# Side-chain swaps in a minibinder against a Bacteroidota collagen-like protein

A binder at this site on a collagen-like protein from Bacteroidota faced two kinds of chemistry. The target's strands placed acidic side chains, which are costly to strip of water, beside aromatic and aliphatic ones, while a helical segment offered a largely hydrophobic surface. A two-helix minibinder of 63 residues had to accommodate both. All structures and binding effects described here were computed, and none was measured.

Target sequence: MKTTTFYLIGALLMLLYSGCNTEGPIGPEGPQGPAGQNGQNATVFYSEWFSPSSWSGSSGDWYFDASAPDLTQDIVEQGVVLAYVWLAGDLYSATTVRPLPAFAVGANWDFLIHQYGSIEFTSDMSTQPLTSGNKFRFVAIPGTTPALKSASLKYKSEQELRNMTYQEVCKLFNIPE

Starting binder sequence: FSAEELFLIKVARFQRILARAQESGADVLVEDLIALHRERLAKAARDAIEEMERDARTGRPPR

Computed backbone of the complex, before any changes:
């Protein structure tokens, strides 16, 4: 048995039992990305397509943070956040938009929210991803959609929204492509 | 990357994300991130262990 095996098991156990109550200094936030834009429809917010100015991290864990004021506690906890990527190196079409999470250009692309008002996009590429050649977008849909504020809307819309194409989501919410 | 390298990368990534979420003070986000990464890290650890065991049976050196 190798010491690496013990380390892997130990690291896993420590992560599973890590408490949320630990405080400590945290490094500064990354550069602020393009601001999100409120749509004319009061029930949906969306960003423009944007690119990172730089990627943080290292091989296997590249990331950047973007300012997303519309990603409020209510939307994140009660609504639906959809994210999309358009990659310059995508082999299937220069216009192919992929919902996140996605596997493309030999890597996994994803997003997460580690604080309200911000969105982080990630890539596990071995080399640093392109900046201006890769574009990202998010859509924030409140759980309080005016016509259907219920478990029925939440139940249907979340799963169905995640299964819809980018074009279908844009048409549904009158979002410019 | 080998499965071991992928696991260690995922551990480092989780630690970075958790630190940022804890700074924000949003306990719900911290709990959600822990729950999400617990499953991902457990799978990555199993994959790394399985790869090491497979390599040991074949005599192949670690990657």
């Amino acid at each position: 048995m190798k010491t690496t095996t013990f380390y892997l098991i130990g690291a896993l156990l420590m992560l599973l039992y890590s408490g949320c109550n630990t405080e400590g200094p945290i490094g500064p936030e990354g550069p602020q990305g393009p601001a999100g834009q409120n749509g004319q429809n009061a029930t949906v917010f969306y960003s423009e397509w944007f690119s990172p100015s730089s990627w943080s991290g290292s091989s296997g864990d590249w990331y950047f943070d973007a300012s997303a004021p519309d990603l409020t506690q209510d939307i994140v906890e009660q609504g639906v956040v959809l994210a999309y990527v358009w990659l310059a190196g995508d082999l299937y079409s220069a216009t192919t938009v992929r919902p996140l999470p996605a596997f493309a250009v030999g890597a996994n692309w994803d997003f997460l929210i580690h604080q309200y008002g911000s969105i982080e996009f990630t890539s596990d590429m071995s080399t640093q991803p392109l900046t201006s050649g890769n574009k990202f977008r998010f859509v924030a849909i409140p759980g309080t959609t005016p016509a259907l504020k219920s478990a029925s809307l939440k139940y249907k819309s979340e799963q169905e929204l995640r299964n819809m194409t980018y074009q279908e989501v844009c048409k549904l919410f009158n979002i410019p492509e | 990357f080998s499965a071991e390298e992928l696991f260690l990368i995922k551990v480092a990534r989780f630690q970075r994300i958790l630190a940022r979420a804890q700074e924000s003070g949003a306990d719900v986000l911290v709990e959600d991130l822990i729950a999400l990464h617990r499953e991902r890290l457990a799978k990555a650890a199993r994959d790394a262990i399985e790869e090491m065991e497979r390599d040991a049976r074949t005599g192949r050196p670690p990657r």

Each trial applied one or more swaps to the best binder so far, termed the incumbent, and was judged against it.

## 1. R16F/S24Y

In the binder's first helix, Arg16 formed salt bridges with target Asp61 and Glu120 and lay against Tyr63, while binder Ser24 touched target Gln115. The variant was flagged for lower predicted affinity and was set aside. It could not be placed reliably on the target. Removing a positive charge from between two carboxylates was a plausible cause, although the bulkier residue at position 24 may have contributed.

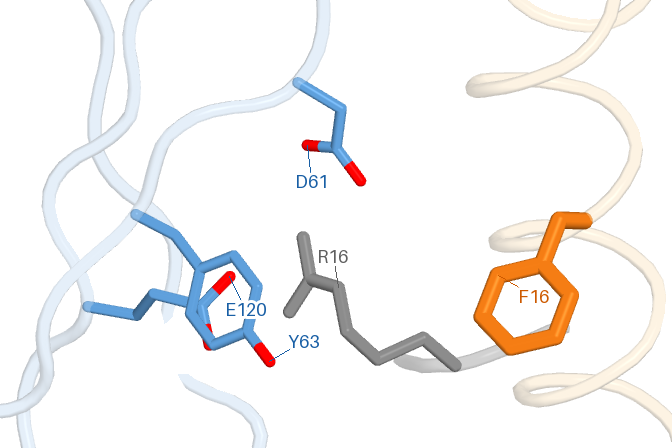
R16F overlaid on the incumbent's pose near target Asp61, Tyr63 and Glu120, with the old side chain gray, the new one orange and target residues blue. Here and below, any dashes link polar atoms that lie close in one sampled model; a bond that most other predictions lack is treated as absent in the text.

## 2. V28H/I49M

On the binder's second helix, Val28 contacted target Glu77, and Ile49 contacted target Thr5. When the pair was tried, modelled binding held about steady, and the incumbent stayed. The new side chains had no dependable placement, so contacts could not explain the tolerance.

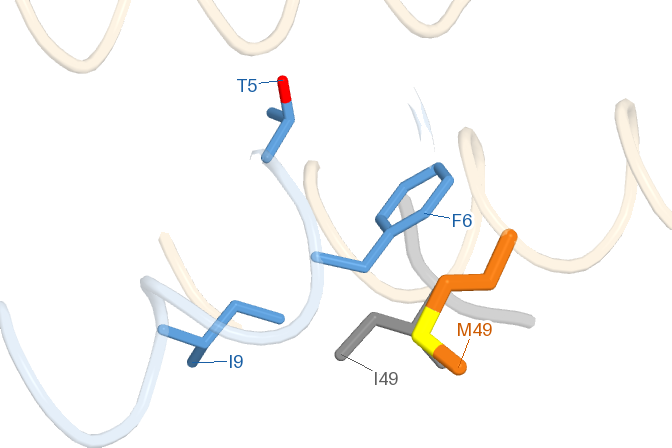
I49M with target Thr5, Phe6 and Ile9.

## 3. F7M/S24H

Binder Phe7 rested on Leu8, Ala11 and Leu12 of the target's hydrophobic segment, and binder Ser24 adjoined target Gln115. F7M/S24H was predicted to be unfavorable for binding and was dropped. The bound geometry was uncertain. As in trial 1, a ring at position 24 may have been too large, but its effect was not separated from that of the accompanying swap.

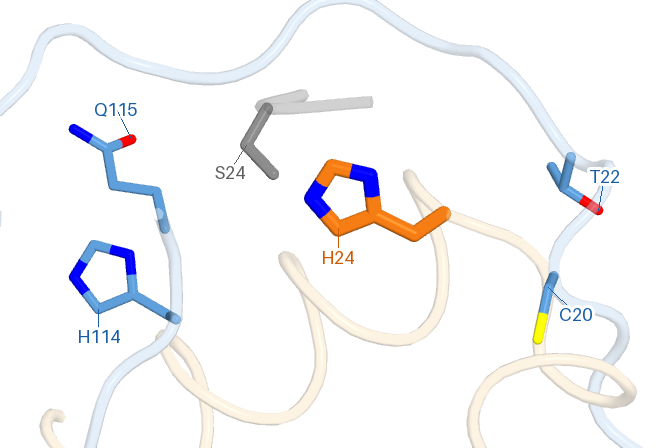
S24H overlaid on the incumbent's pose, with target Cys20, Thr22, His114 and Gln115.

## 4. R20K

Arg20, in the binder's first helix, paired with target Asp65 and Glu120 and leaned on His114. The predicted interaction suffered, and the swap was not kept. No trustworthy arrangement of the complex emerged. Because lysine preserves the charge, the loss suggested that arginine's reach or broader hydrogen bonding mattered in this particular background.

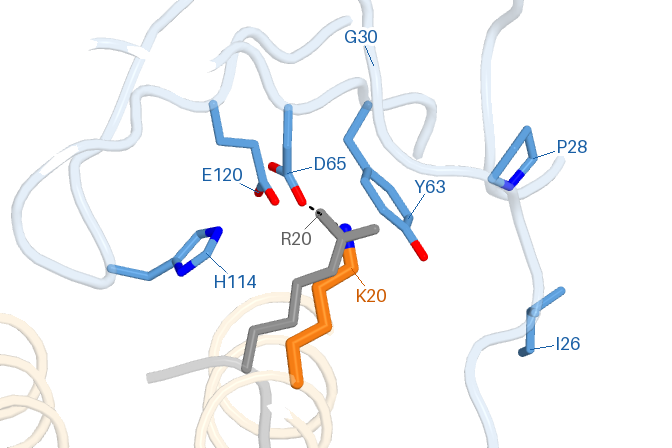
R20K with target residues including Tyr63, Asp65, His114 and Glu120.

## 5. R16W/Q22I/M52D

Binder Arg16 bridged target Asp61 and Glu120, binder Gln22 hydrogen-bonded to the backbone of target Gly19, and binder Met52 covered target Thr4, Thr5 and Leu8. When these swaps were introduced, predicted binding weakened, and the incumbent stood. The variant's position was unresolved. Each swap carried a possible cost: tryptophan cannot form salt bridges, isoleucine has no side-chain donor, and aspartate brings charge to a largely nonpolar contact.

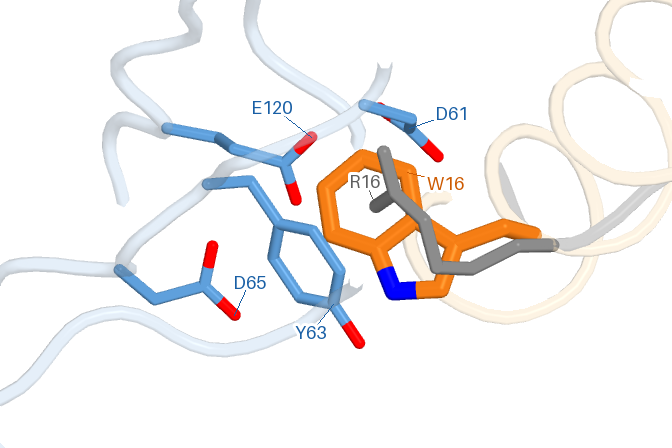
R16W overlaid on the incumbent's pose, with target Asp61, Tyr63, Asp65 and Glu120.

## 6. R13K

Arg13, in the binder's first helix, lay against target Asp61 and Thr122, forming a salt bridge with the former and a hydrogen bond with the latter. Computed affinity went down, so arginine stayed. Lysine's contacts could not be assigned. In the starting sequence, its single ammonium group may have served the two partners less well than the branched guanidinium.

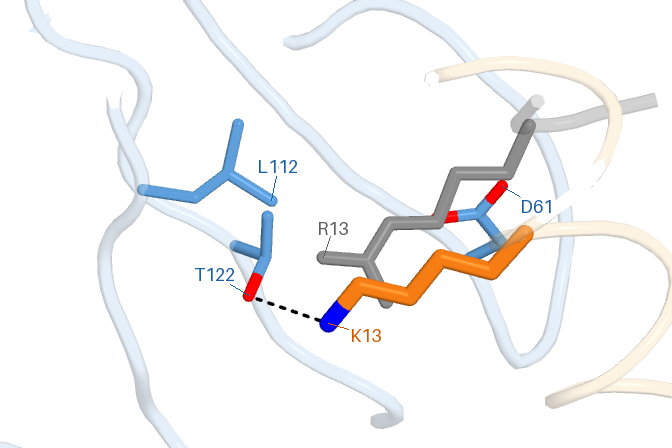
R13K with target Asp61, Leu112 and Thr122.

## 7. R16V/A48Y/P62Y

Binder Arg16 engaged target Asp61, Tyr63 and Glu120, whereas binder Ala48 and Pro62 only grazed target Leu8 and Lys2, respectively. With this combination, modelled binding dropped, and nothing was carried forward. No binding mode was well supported. Loss of the salt bridges was again a reasonable inference, though the added tyrosines could not be excluded.

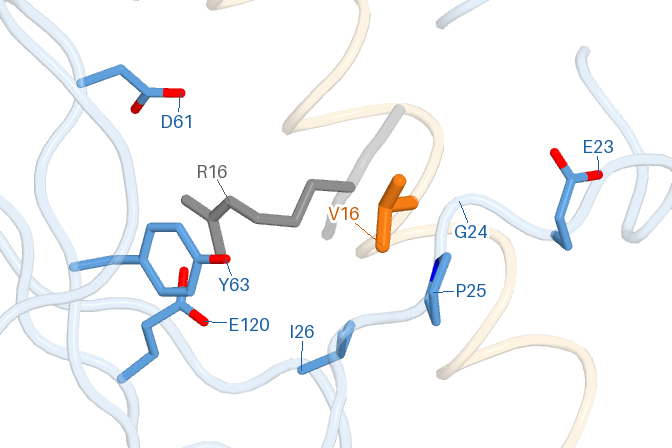
R16V with target residues including Asp61, Tyr63 and Glu120.

## 8. A21E/E31D/I49Q

Binder Ala21 sat against target His114, binder Glu31 had no persistent partner, and binder Ile49 met target Thr5. The swaps were computed to be unfavorable and were discarded. The complex was too uncertain to read. A carboxylate at position 21 may have been unwelcome near an already acidic surface, but no variant tested it alone.

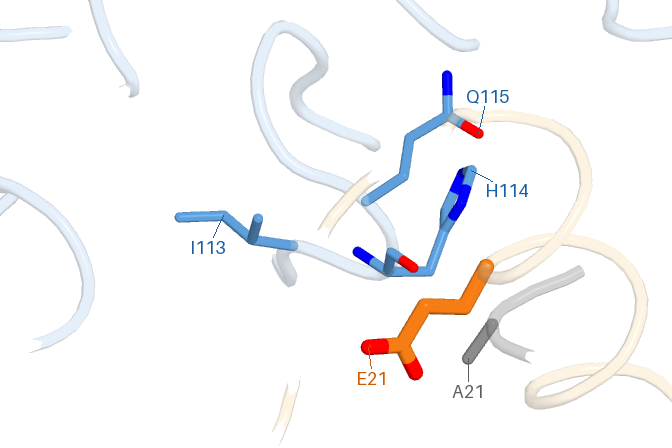
A21E overlaid on the incumbent's pose, with target Ile113, His114 and Gln115.

## 9. L29V

Leu29, early in the binder's second helix, nestled against the target loop of Ile113, His114, Gln115 and Tyr116. The modelled interaction suffered, and leucine was retained. The variant had no well-defined placement. Valine is also hydrophobic but is shorter and branched nearer the backbone, so it probably filled the space beside this loop less well.

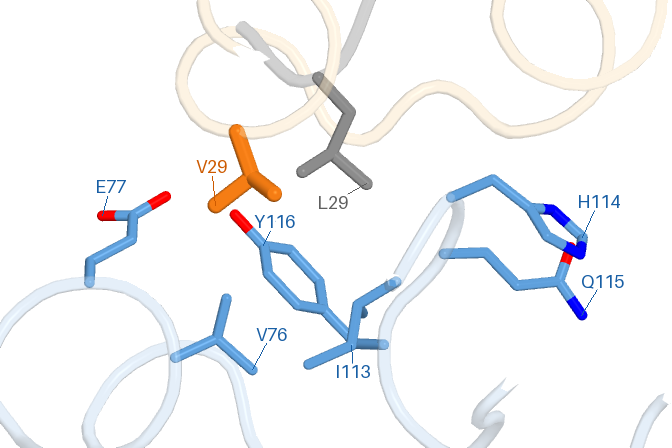
L29V with target Val76, Glu77 and Ile113 through Tyr116.

## 10. Q15L/A19K/E23K

Along the binder's first helix, Gln15 brushed target Leu15, Ala19 brushed target Ile26, and Glu23 lay more firmly against that same isoleucine. Introducing the three swaps improved predicted binding, and the variant became the incumbent.

The binder shifted on the target, and none of the new side chains held a lasting contact, so direct interactions did not explain the gain. The added positive charge might have complemented the acidic strands from a distance.

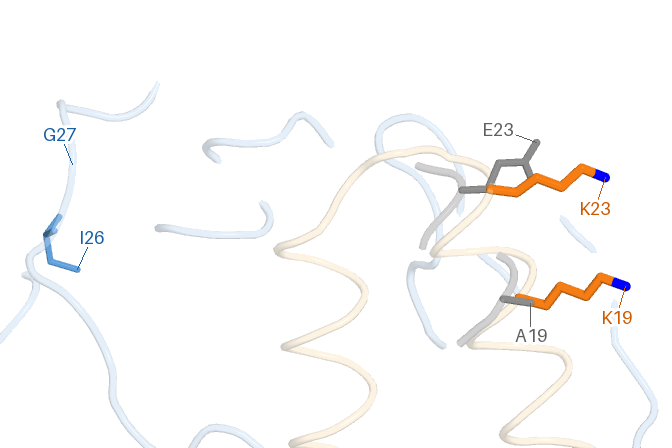
E23K and A19K with target Ile26 and Gly27.

## 11. I17Q

Binder Ile17, on the same helical face as Arg13 and Arg20, contacted target Leu112. Predicted affinity went up by a large margin, and I17Q was carried forward.

Gln17 still lay against target Leu112, and the binder shifted again. Glutamine may have suited this boundary between nonpolar and acidic surface, since its methylene groups can cover a leucine while its amide tolerates polar neighbors. The gain belonged to this swap alone, although no new contact at this stage accounted for its size.

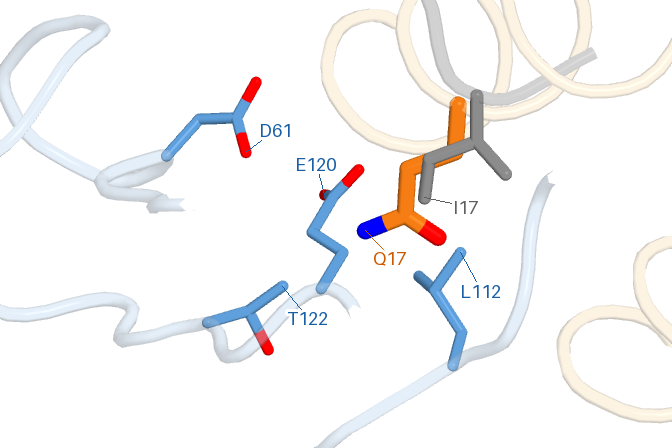
I17Q with target Asp61, Leu112, Glu120 and Thr122.

## 12. L29V/R40A

Binder Leu29 fitted against the target loop from Ile113 to Tyr116, and binder Arg40 formed a salt bridge with target Asp110. When the pair was tried, modelled binding fell sharply, and the incumbent remained. No credible complex was obtained. L29V had already been unfavorable alone, and removing the salt bridge may have further loosened the second helix.

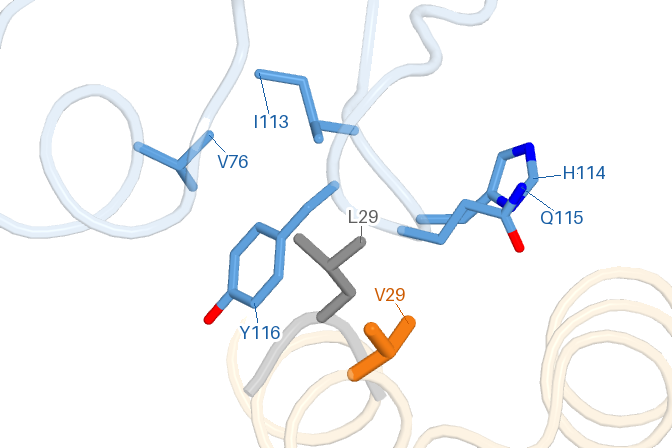
L29V with target Val76 and Ile113 through Tyr116.

## 13. R13K/A26S

In the incumbent, binder Arg13 touched target Asp61 without its original salt bridge, and Ala26, in the loop between the binder's helices, rested on target Tyr116. R13K/A26S was predicted to be favorable, and both swaps were adopted.

Lys13 kept the contact with target Asp61, while Ser26 stayed against target Tyr116 and added a hydrogen bond to it. Elsewhere, binder Gln17 gained a hydrogen bond to target Glu120, and binder Arg16 lost its packing against Asp61 but kept the salt bridge. The contrast with trial 6 could have reflected a benefit from serine, or a shifted pose that made arginine dispensable at position 13.

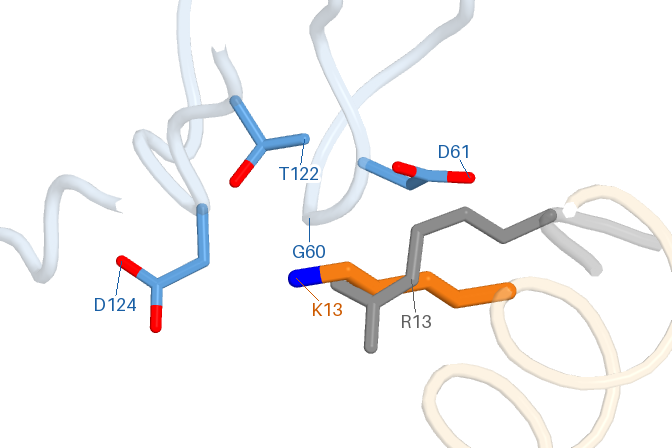
R13K with target Gly60, Asp61, Thr122 and Asp124.

## 14. F1M/F7S/K13H

Binder Phe1 skimmed target Ser59, binder Phe7 had no stable partner in this pose, and binder Lys13 contacted target Asp61. The predicted interaction suffered greatly, and the variant was rejected. Its orientation remained undetermined. Histidine, shorter than lysine and mostly neutral, probably matched the aspartate poorly, although losing two phenylalanines may also have mattered.

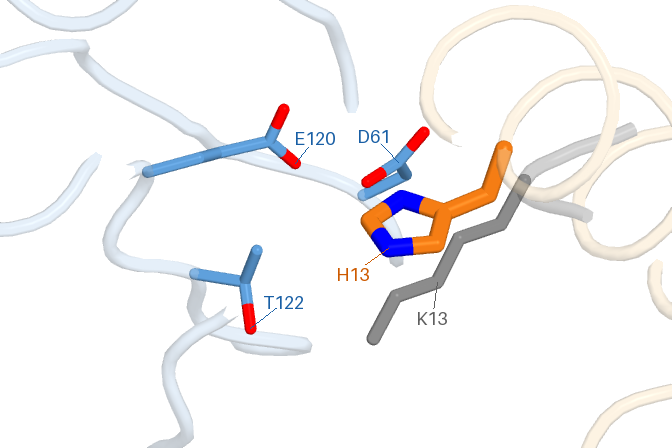
K13H overlaid on the incumbent's pose, with target Asp61, Glu120 and Thr122.

## 15. K23E

This swap restored the starting residue at binder position 23, where lysine made only glancing contact with target Gly24 and Ile26. Predicted binding was left essentially unchanged, and the incumbent kept Lys23. Glutamate found no regular partner. Tolerance of a charge reversal suggested that this position contributed little, and it weakened the case for overall charge as the explanation of trial 10.

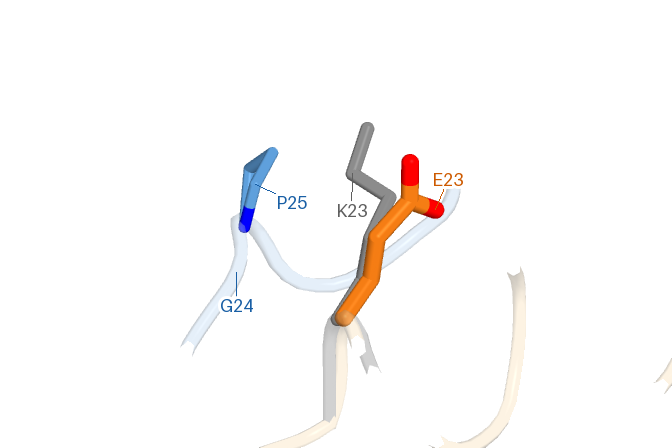
K23E with target Gly24 and Pro25, the earlier binder overlaid on the variant's pose.

## 16. F1W/R16I/L33E

Binder Phe1 and Leu33 lightly touched target Ser59 and Leu112, respectively, while binder Arg16 still bridged target Asp61 and Glu120 beside Tyr63. Computed affinity went down steeply, and the swaps were not kept. The variant could not be positioned with any certainty. The result agreed with every earlier replacement of Arg16, though a glutamate near target Leu112 could have added its own penalty.

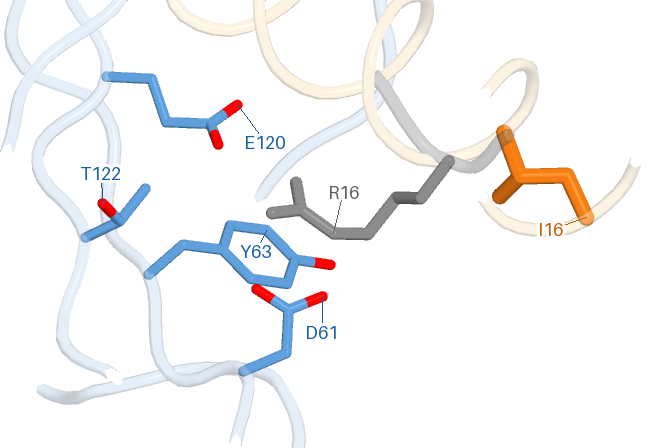
R16I overlaid on the incumbent's pose, with target Asp61, Tyr63, Glu120 and Thr122.

## 17. E4K/R20K/L33V

Binder Glu4 had no consistent contact, and binder Leu33 scarcely reached target Leu112. Binder Arg20 paired with target Asp65 and Glu120 and both touched and hydrogen-bonded to His114. With these swaps, modelled binding rose, and the variant became the incumbent.

Lys20 retained both salt bridges and the packing against target His114 but lost the hydrogen bond. Val33 settled against target Leu112, and Lys4 remained without a partner. Binder Val11 also gained contact with target Leu12, and binder Lys13 a hydrogen bond to target Thr122. Since R20K alone had been unfavorable in trial 4, the altered pose may have accommodated lysine, or the other swaps may have outweighed its cost.

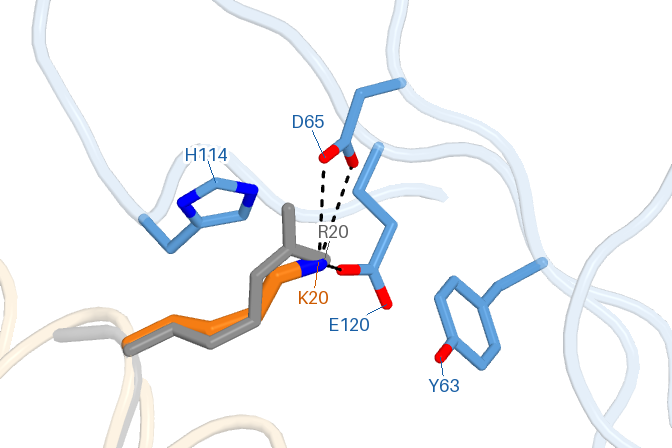
R20K with target Tyr63, Asp65, His114 and Glu120, the earlier binder overlaid on the variant's pose.

## The best design and what the predictions favored

The design from trial 17 was the best overall, carrying E4K/R13K/Q15L/I17Q/A19K/R20K/E23K/A26S/L33V. Its predicted binding was far better than that of the start, and its interface was modelled with confidence.

Final binder sequence: FSAKELFLIKVAKFLRQLKKAQKSGSDVLVEDVIALHRERLAKAARDAIEEMERDARTGRPPR

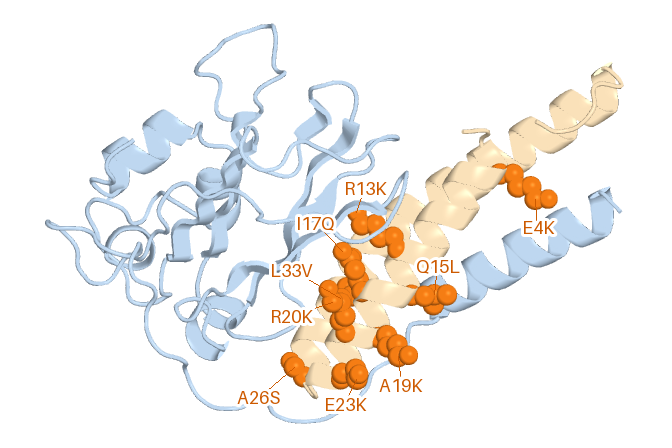
The whole final complex, with the target pale blue, the binder pale orange and side chains that differ from the start as orange spheres.

The predictions favored positive side chains at binder positions 13, 16 and 20, facing target Asp61, Glu120 and Asp65. Every variant lacking Arg16 fared worse, although each carried other swaps too. Lysine served at positions 13 and 20 in later combinations but not as a lone swap in the starting design. Within this charged face, glutamine was strongly preferred to isoleucine at position 17, where it ultimately touched target Leu112 and hydrogen-bonded to Glu120.

Around the target loop from Ile113 to Tyr116, the favored binder had leucine at position 29 and serines at 24 and 26, with Val33 against target Leu112 and Arg40 paired with target Asp110. Nonpolar binder residues Phe7, Val11, Phe14, Leu41, Ile49 and Met52 covered the target's hydrophobic helix.

The predictions argued against shortening binder Leu29 to valine. On the weaker evidence of combined swaps, they also disfavored uncharged residues at positions 13, 16 and 40, rings at 24, and acidic side chains at 21, 33 and 52.